The target is a UPF0033 domain-containing protein from Alphaproteobacteria.

Target sequence: MENTPNGLLDAQGLKCPLPVLRARKSIRSIEIGAMLTVLATDPAAPDDFKAFCDQAGHELISSKDVDGVITITLRRGR

Starting antibody Fv, numbered sequentially along each chain: VH: EVQLVESGGGVVQPGRSLRLSCAASGFTFSRRTMHWVRQAPGKGPEWVAVIYGPTGVIHSADSVKGRFTISRDNSFNTLYLQMNSLGPEDTAVYYCARRGELRPGRPGQKYLDFWGQGTLVTVSS VL: QSVLTQPPSVSGAPGQRVTISCTGSSSNTEFLENMHWYQQLPGRAPKLLIFDDDERPSGVPDRFSGSKSGTSASLAITGLQTEDEAYYYCQSFDSFLTVLVFGGGTKVTVL

Predicted complex (target, then binder):
Amino acid sequence: MENTPNGLLDAQGLKCPLPVLRARKSIRSIEIGAMLTVLATDPAAPDDFKAFCDQAGHELISSKDVDGVITITLRRGR
Amino acid sequence: EVQLVESGGGVVQPGRSLRLSCAASGFTFSRRTMHWVRQAPGKGPEWVAVIYGPTGVIHSADSVKGRFTISRDNSFNTLYLQMNSLGPEDTAVYYCARRGELRPGRPGQKYLDFWGQGTLVTVSS
Amino acid sequence: QSVLTQPPSVSGAPGQRVTISCTGSSSNTEFLENMHWYQQLPGRAPKLLIFDDDERPSGVPDRFSGSKSGTSASLAITGLQTEDEAYYYCQSFDSFLTVLVFGGGTKVTVL
């Protein structure tokens, strides 16, 4: 049973660097250890979020593209 | 021809549950993001919940979080809203609505391009 | 209070121009995306009228137009007709809270 609330960021239609800039703010509103789900359509988003997680101390859990909608799941590390 | 037909509304006592259905036709249901929006008498619309297509991700308004659950059955082209712990503040017409398609290279396209006719939910003793 | 503020009512004679404003609150204006507009005729569901600030769906007469300047959006109806008497709602997306937000609505009365 999960006790940590998760977050959602709908960044569809936004282009680099906006999805990561929005995620940087959104991730502060969830607890450490909780997950943020990001919806994106910019093809650069998976690489950008990998870099973001590495630099900010978060964990990239998954990145999955279904019909041009990319679902990125990351866990807040700090 | 696009159709969205809501059903399942009615009069219920406070604390009870109700499940709304929305039958969809005329488009590829599984690919489209779907919403529930409600409108209390004499008030403007209030967003309730979304289920994203094709991903299946769900999200709901704080006012209903923990009580209402959006879901879909793509085999029957049907959207659902399970409403638990209903109170008088939940009295409204409930609309099933479809999000417009995102256009490549265009940001910020989160509008509802088609609405059903709605189903009335009244929570009263 | 609605996140998007609209006047409660506007009126005009047939053939005149009316405008409806829609303004985000100061606390969330930076997170609101494009503005969309819906017409709700008496006893009917809302219907999309304008999307992405100024785009008109097929079938909507060109006497309906949308615009956005700074923090405020506007819907204009020119050549006002009796069938335009309805409620009009603005809607945006709050990208921080990840929610759709609606205005409280404006009743247009045709005199």

All structures and binding effects described here are computed predictions rather than experimental measurements.

## Round 1: Heavy-chain 107 and light-chain 30

The binder bearing heavy-chain Pro107 to Gly and light-chain Glu30 to Asp is predicted to perform like the starting design, which remains the baseline. Pro107 only grazes target Gly13 and Leu14, so there is little to lose. The shorter Asp30 gives up a salt bridge to target Lys25 without evident net cost.

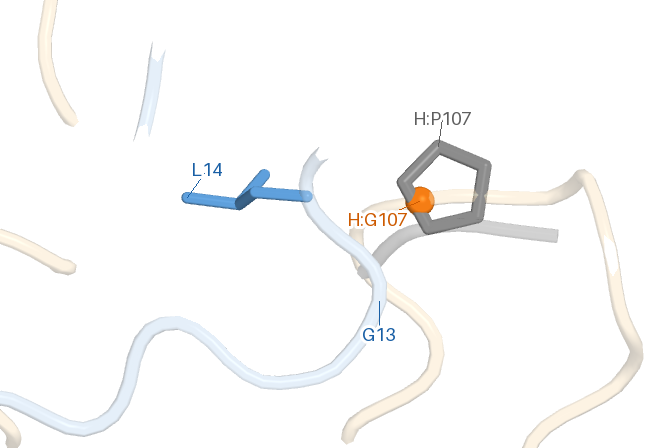
Heavy-chain Pro107 to Gly near target Gly13 and Leu14, with the old side chain gray, the new orange and target residues blue. These views use one predicted model apiece and draw its polar contacts as dashes; the description keeps to bonds found in a majority of the models.

## Round 2: Heavy-chain 55 and light-chain aromatics

Grafting heavy-chain Thr55 to Val and light-chain Phe31 to Leu, Phe93 to Tyr and Phe96 to Ile onto the baseline improves its predicted grip, and all are carried forward. Val55 keeps the contact with target Val69 while trading a hydroxyl for a methyl, which plausibly suits this nonpolar neighbor. Ile96 still rests against target Lys25, but Leu31 leaves it, and Tyr93 only brushes target Asp10. Heavy-chain Arg99 gains a salt bridge to Asp10, while heavy-chain Tyr52 loses its hydrogen bond there. No single mutation can be credited.

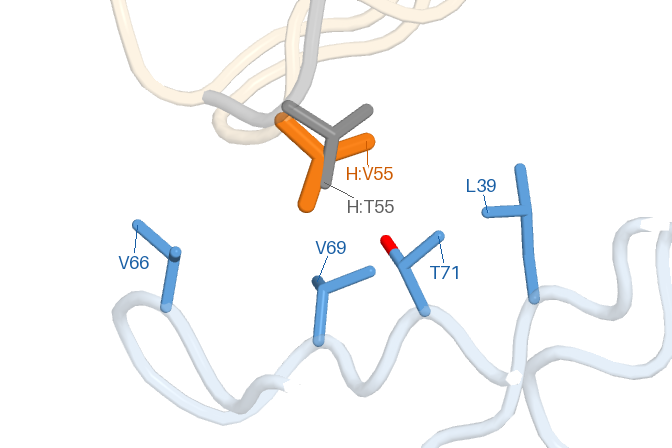
Heavy-chain Thr55 to Val beside target Leu39, Val66, Val69 and Thr71.

## Round 3: CDR-H3 and light-chain 33 and 96

The variant with heavy-chain Leu102 to Tyr and Pro104 to Val, plus light-chain Glu33 to Ile and Ile96 to Phe, is expected to bind worse. Val104 reaches target Lys15, and Phe96 moves from target Lys25 to Ser29. However, Tyr102 loosens the contact with target Gln12, and uncharged Ile33 cannot keep the salt bridge to target Arg22. These losses may outweigh the gains.

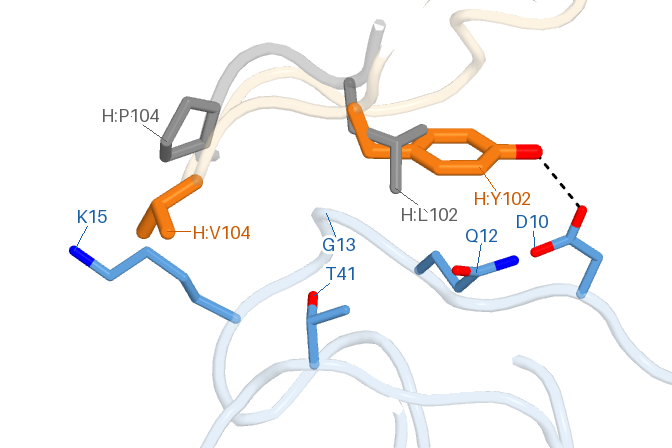
Heavy-chain Leu102 to Tyr and Pro104 to Val near target Gln12, Gly13 and Lys15.

## Round 4: Heavy-chain 102

The binder bearing heavy-chain Leu102 to Glu is predicted to match the baseline, which is retained. Glutamate preserves the packing against target Gln12 but brings a like charge near target Asp10. Heavy-chain Tyr52 regains its hydrogen bond to Asp10, perhaps offsetting the repulsion.

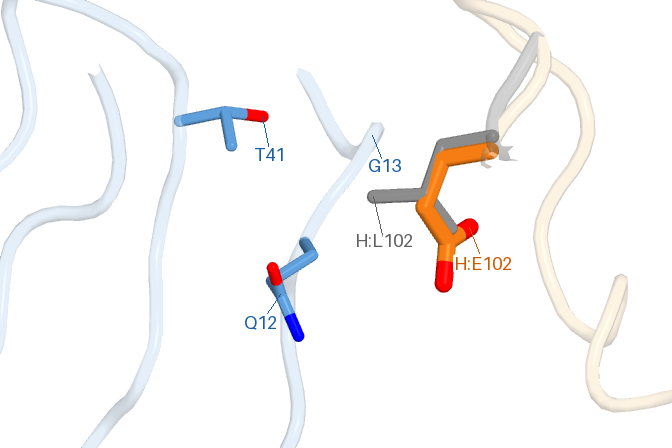
Heavy-chain Leu102 to Glu beside target Gln12, Gly13 and Thr41.

## Round 5: Heavy-chain 54 and 99

Introducing heavy-chain Pro54 to Asp and Arg99 to Pro loosens the modelled grip. Pro54 lies against target Val66, Asp67 and Val69, whereas aspartate keeps only the Val66 packing and sets its charge near Asp67. Pro99 forfeits the salt bridge to target Asp10, although heavy-chain Lys110 forms one instead. Either mutation could explain the decline.

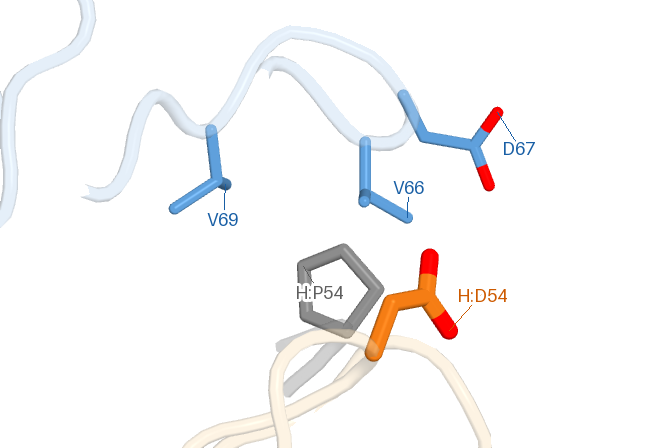
Heavy-chain Pro54 to Asp beside target Val66, Asp67 and Val69.

## Round 6: CDR-H2 and heavy-chain 106

The variant combining heavy-chain Val55 to Ser, Val57 to Tyr, His59 to Phe and Arg106 to Tyr has weaker predicted binding. Bulky Tyr57 reaches target Asn3, Pro5, Thr37 and Thr71, Phe59 keeps the contact with target Leu8, and Tyr106 makes no lasting contact. The pose shifts, however: Ser55 leaves target Val69, and heavy-chain Pro54 leaves both Val66 and Val69. The new contacts apparently do not compensate for this hydrophobic patch.

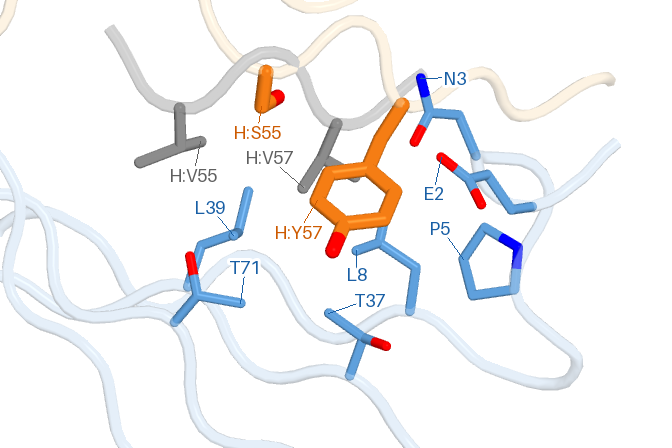
Heavy-chain Val57 to Tyr and Val55 to Ser near target Asn3, Pro5, Thr37 and Thr71.

## Round 7: Light-chain 31 and 96

The binder bearing light-chain Leu31 to Asp and Ile96 to Phe is predicted to outperform the baseline and replaces it. Leu31 has no stable partner, whereas Asp31 forms a salt bridge with Lys25 on the target helix. The restored Phe96 spans target Lys25 and Ser29, and heavy-chain Tyr52 again hydrogen-bonds to target Asp10. An acid for the lysine's charge and a ring for its aliphatic stem are a plausible pairing, though their contributions are not separated.

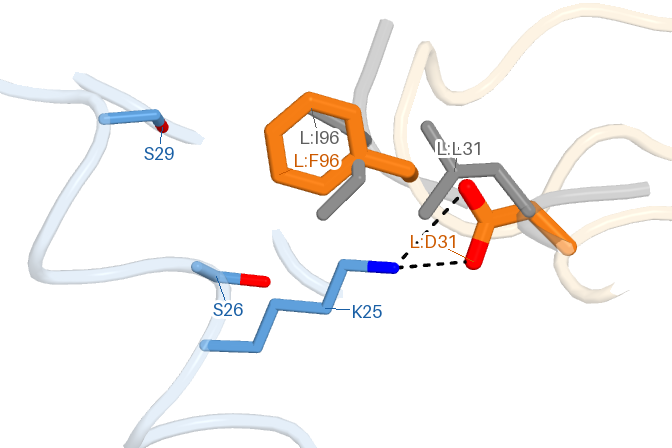
Light-chain Ile96 to Phe and Leu31 to Asp beside target Lys25, Ser26 and Ser29.

## Round 8: Heavy-chain 55 and CDR-H3

Grafting heavy-chain Val55 to Ile, Leu102 to Arg, Pro104 to Arg and Lys110 to Arg onto the baseline greatly loosens its predicted grip. Ile55 adds contact with target Leu39, Arg102 stays against target Gln12, and Arg110 gains a salt bridge and a backbone hydrogen bond with target Asp10, while Arg104 finds no partner. Yet heavy-chain Pro54 loses target Val66 and Val69. Crowding by Ile55 or the clustered positive charge might be responsible.

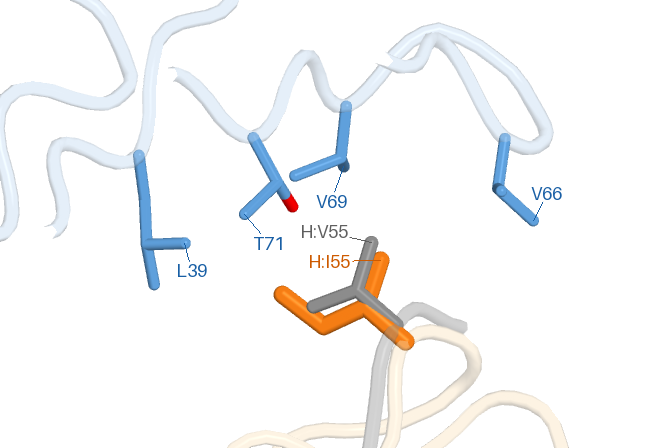
Heavy-chain Val55 to Ile among target Leu39, Val66, Val69 and Thr71.

## Round 9: Heavy-chain 54 and light-chain 30

With heavy-chain Pro54 to Tyr and light-chain Glu30 to Asp, the variant is expected to bind far worse. Tyr54 keeps target Val66 and hydrogen-bonds to target Asp67, but neither it nor heavy-chain Val55 now holds target Val69. Light-chain position 30 has no stable contact before or after, so the large ring is the likelier cause.

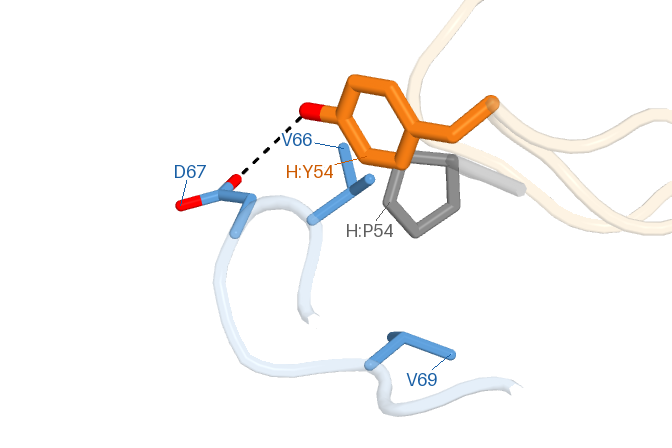
Heavy-chain Pro54 to Tyr beside target Val66, Asp67 and Val69.

## Round 10: Heavy-chain 52

The binder bearing heavy-chain Tyr52 to Asn underperforms the baseline in the prediction. Tyrosine lies against target Asp10 and Leu39 and hydrogen-bonds to Asp10. Asparagine retains Leu39 but bonds to target Gln12 instead. This isolated mutation suggests that the ring's surface and its reach to Asp10 matter.

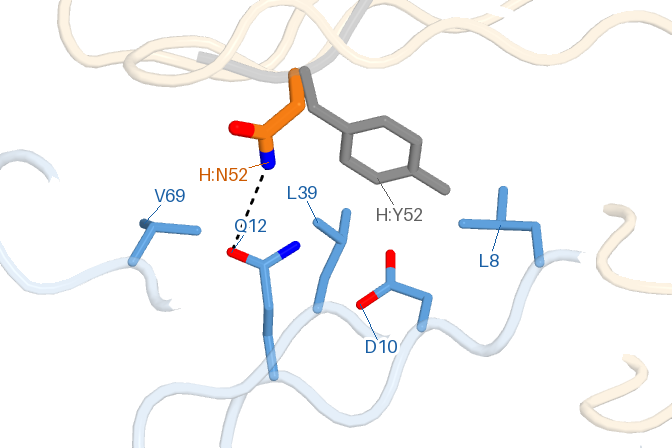
Heavy-chain Tyr52 to Asn near target Asp10, Gln12 and Leu39.

## Round 11: Light-chain 98

Introducing light-chain Thr98 to Lys sharply weakens the modelled grip. Threonine only skims target Leu8, whereas lysine lies along Leu8 and Leu9 and hydrogen-bonds to target Ser26. These added contacts do not explain the result; one possibility is the cost of confining a positive charge between leucines and a basic helix.

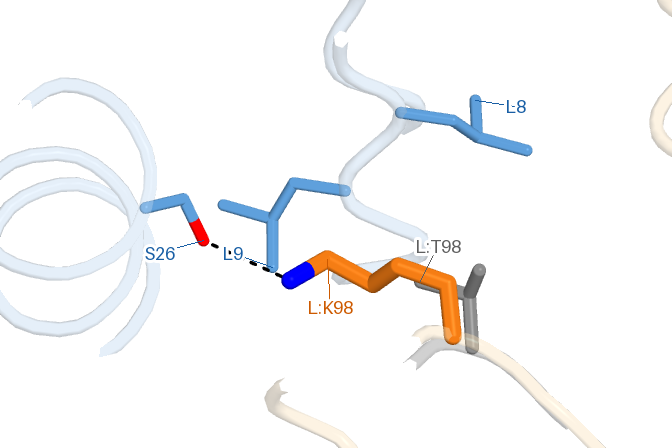
Light-chain Thr98 to Lys beside target Leu8, Leu9 and Ser26.

## Round 12: Heavy-chain 100

The heavy-chain Gly100 to Ala variant is expected to bind better and becomes the baseline. Neither residue makes stable contact with the target, so contacts offer no explanation. Alanine restricts backbone freedom and may help hold CDR-H3 in its binding conformation.

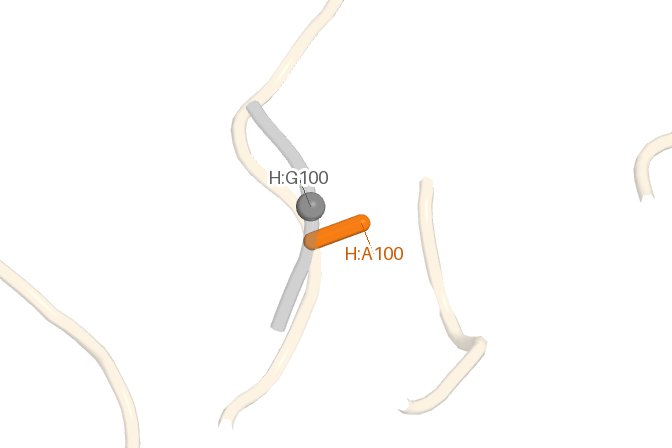
Heavy-chain Gly100 to Ala, with no target residue close enough to be drawn.

## Round 13: Heavy-chain 55 and 57

The binder bearing heavy-chain Val55 to Pro and Val57 to Ile is predicted to perform like the baseline, so neither mutation is kept. Position 55 moves from target Val69 to Leu39 and Thr71, and Ile57 settles against target Pro5 and Leu8. Heavy-chain Ile58 gains a backbone hydrogen bond with target Asn3, while heavy-chain Pro54 loses Val69. The exchange appears roughly even.

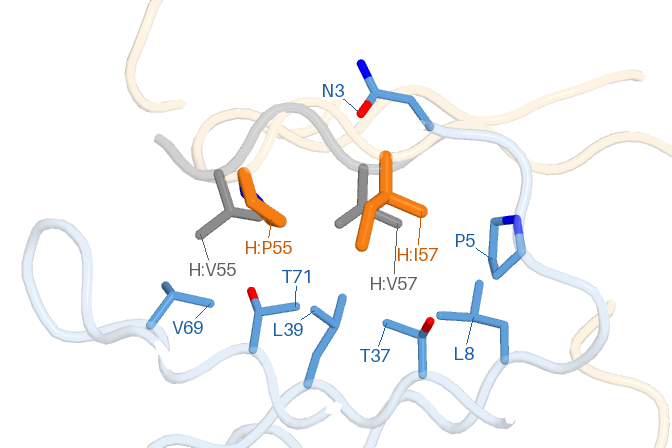
Heavy-chain Val57 to Ile and Val55 to Pro near target Pro5, Leu8, Leu39, Val69 and Thr71.

## Round 14: Heavy-chain 54 and 106

Grafting heavy-chain Pro54 to Lys and Arg106 to Lys onto the baseline leaves its predicted grip about the same, and the baseline stands. Lys54 trades the target's Val66 and Val69 for a salt bridge and a backbone hydrogen bond with Asp67, while Lys106 merely grazes target Gly13. Charge complementarity seems to repay the lost packing.

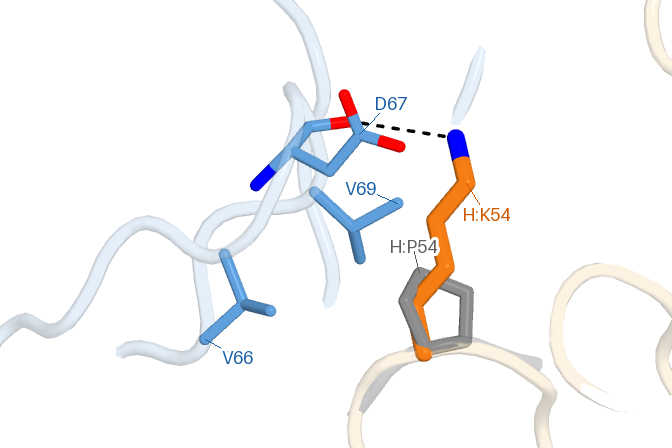
Heavy-chain Pro54 to Lys beside target Val66, Asp67 and Val69.

## Round 15: Light-chain 93

The light-chain Tyr93 to His variant has weaker predicted binding. The smaller ring loses a marginal contact with target Asp10. Heavy-chain Pro54 also leaves target Val69, and light-chain Phe96 shifts from target Ser29 toward Arg22, suggesting that Tyr93 helps position the surrounding loops.

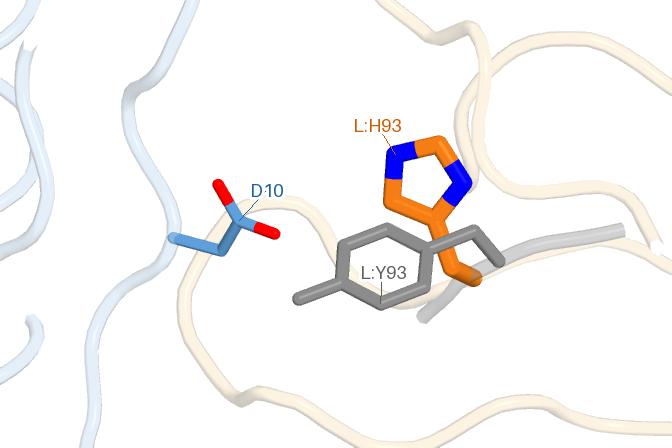
Light-chain Tyr93 to His near target Asp10.

## Round 16: Heavy-chain 52, 107 and 110 and light-chain 95

The binder bearing heavy-chain Tyr52 to Arg, Pro107 to Tyr and Lys110 to Gly, plus light-chain Ser95 to Asp, is predicted to fall far below the baseline. Its placement on the target is too uncertain to assign new contacts. In the baseline, Pro107 and Ser95 touch the target only lightly, but Tyr52 and Lys110 both lie against target Asp10, so replacing them together is a plausible cause.

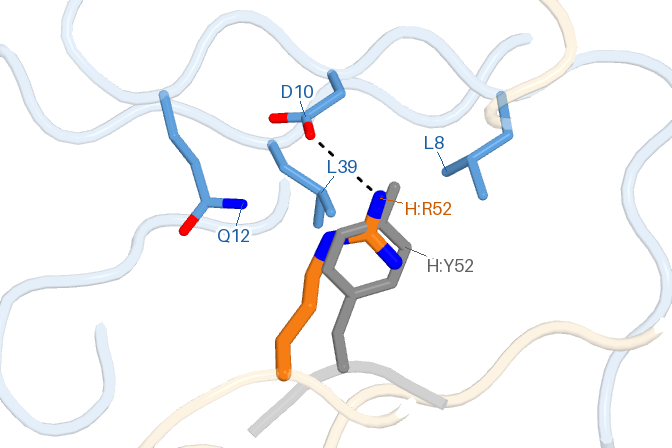
Heavy-chain Tyr52 to Arg, shown with target Leu8, Asp10, Gln12 and Leu39.

## Round 17: CDR-H3 and light-chain 33 and 96

Introducing heavy-chain Arg106 to Gln and Lys110 to His, with light-chain Glu33 to Trp and Phe96 to Val, greatly loosens the modelled grip. Gln106 only skims target Gly13, and His110 nearly loses target Asp10. Trp33 abolishes the salt bridge to target Arg22, Val96 reaches neither target Lys25 nor Ser29, and light-chain Asp31 loses its bridge to Lys25. Release of the helix probably accounts for much of the decline.

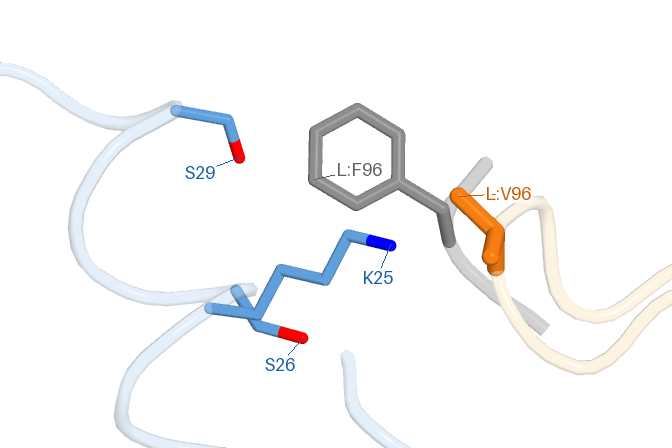
Light-chain Phe96 to Val near target Lys25, Ser26 and Ser29.

## What the predictions favor

The best design comes from round 12 and is predicted to bind far better than the start, with a confidently modelled interface. It carries heavy-chain Thr55 to Val and Gly100 to Ala, and light-chain Phe31 to Asp and Phe93 to Tyr.

Final sequence: VH: EVQLVESGGGVVQPGRSLRLSCAASGFTFSRRTMHWVRQAPGKGPEWVAVIYGPVGVIHSADSVKGRFTISRDNSFNTLYLQMNSLGPEDTAVYYCARRAELRPGRPGQKYLDFWGQGTLVTVSS VL: QSVLTQPPSVSGAPGQRVTISCTGSSSNTEDLENMHWYQQLPGRAPKLLIFDDDERPSGVPDRFSGSKSGTSASLAITGLQTEDEAYYYCQSYDSFLTVLVFGGGTKVTVL

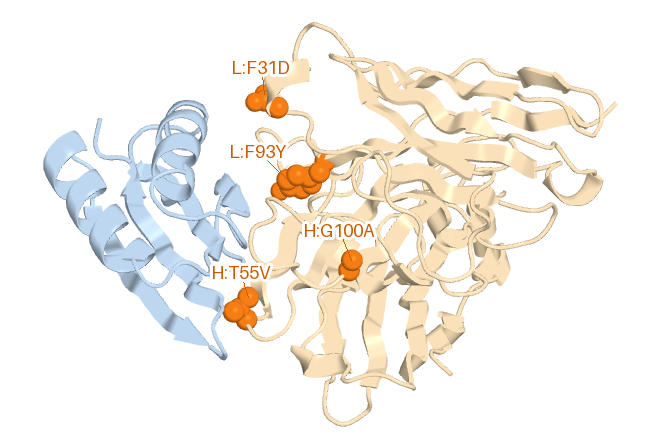
The final complex, with the target pale blue, the binder pale orange and side chains that differ from the start as orange spheres.

At the target helix, the predictions favor light-chain acids, Glu33 for Arg22 and Glu30 and Asp31 for Lys25, with light-chain Phe96 covering Lys25 and Ser29. Target Asp10 is best served by heavy-chain Tyr52, Arg99 and Lys110, which supply a hydrogen bond, a countercharge and packing. The target's Val66 and Val69 suit compact nonpolar residues, heavy-chain Pro54 and Val55, although lysine at position 54 appears tolerated beside target Asp67. Target Leu8 is met by heavy-chain His59 and light-chain Thr98, while heavy-chain Ala100 and light-chain Tyr93 seem to help indirectly.

The predictions disfavor lysine at light-chain 98, asparagine at heavy-chain 52 and histidine at light-chain 93. Less certainly, because other mutations accompany them, they disfavor removing the acid at light-chain 33, placing an acid or a bulky ring at heavy-chain 54, and crowding CDR-H3 with arginines. Added contacts alone do not predict improvement, especially when they come at the expense of the target's valine patch.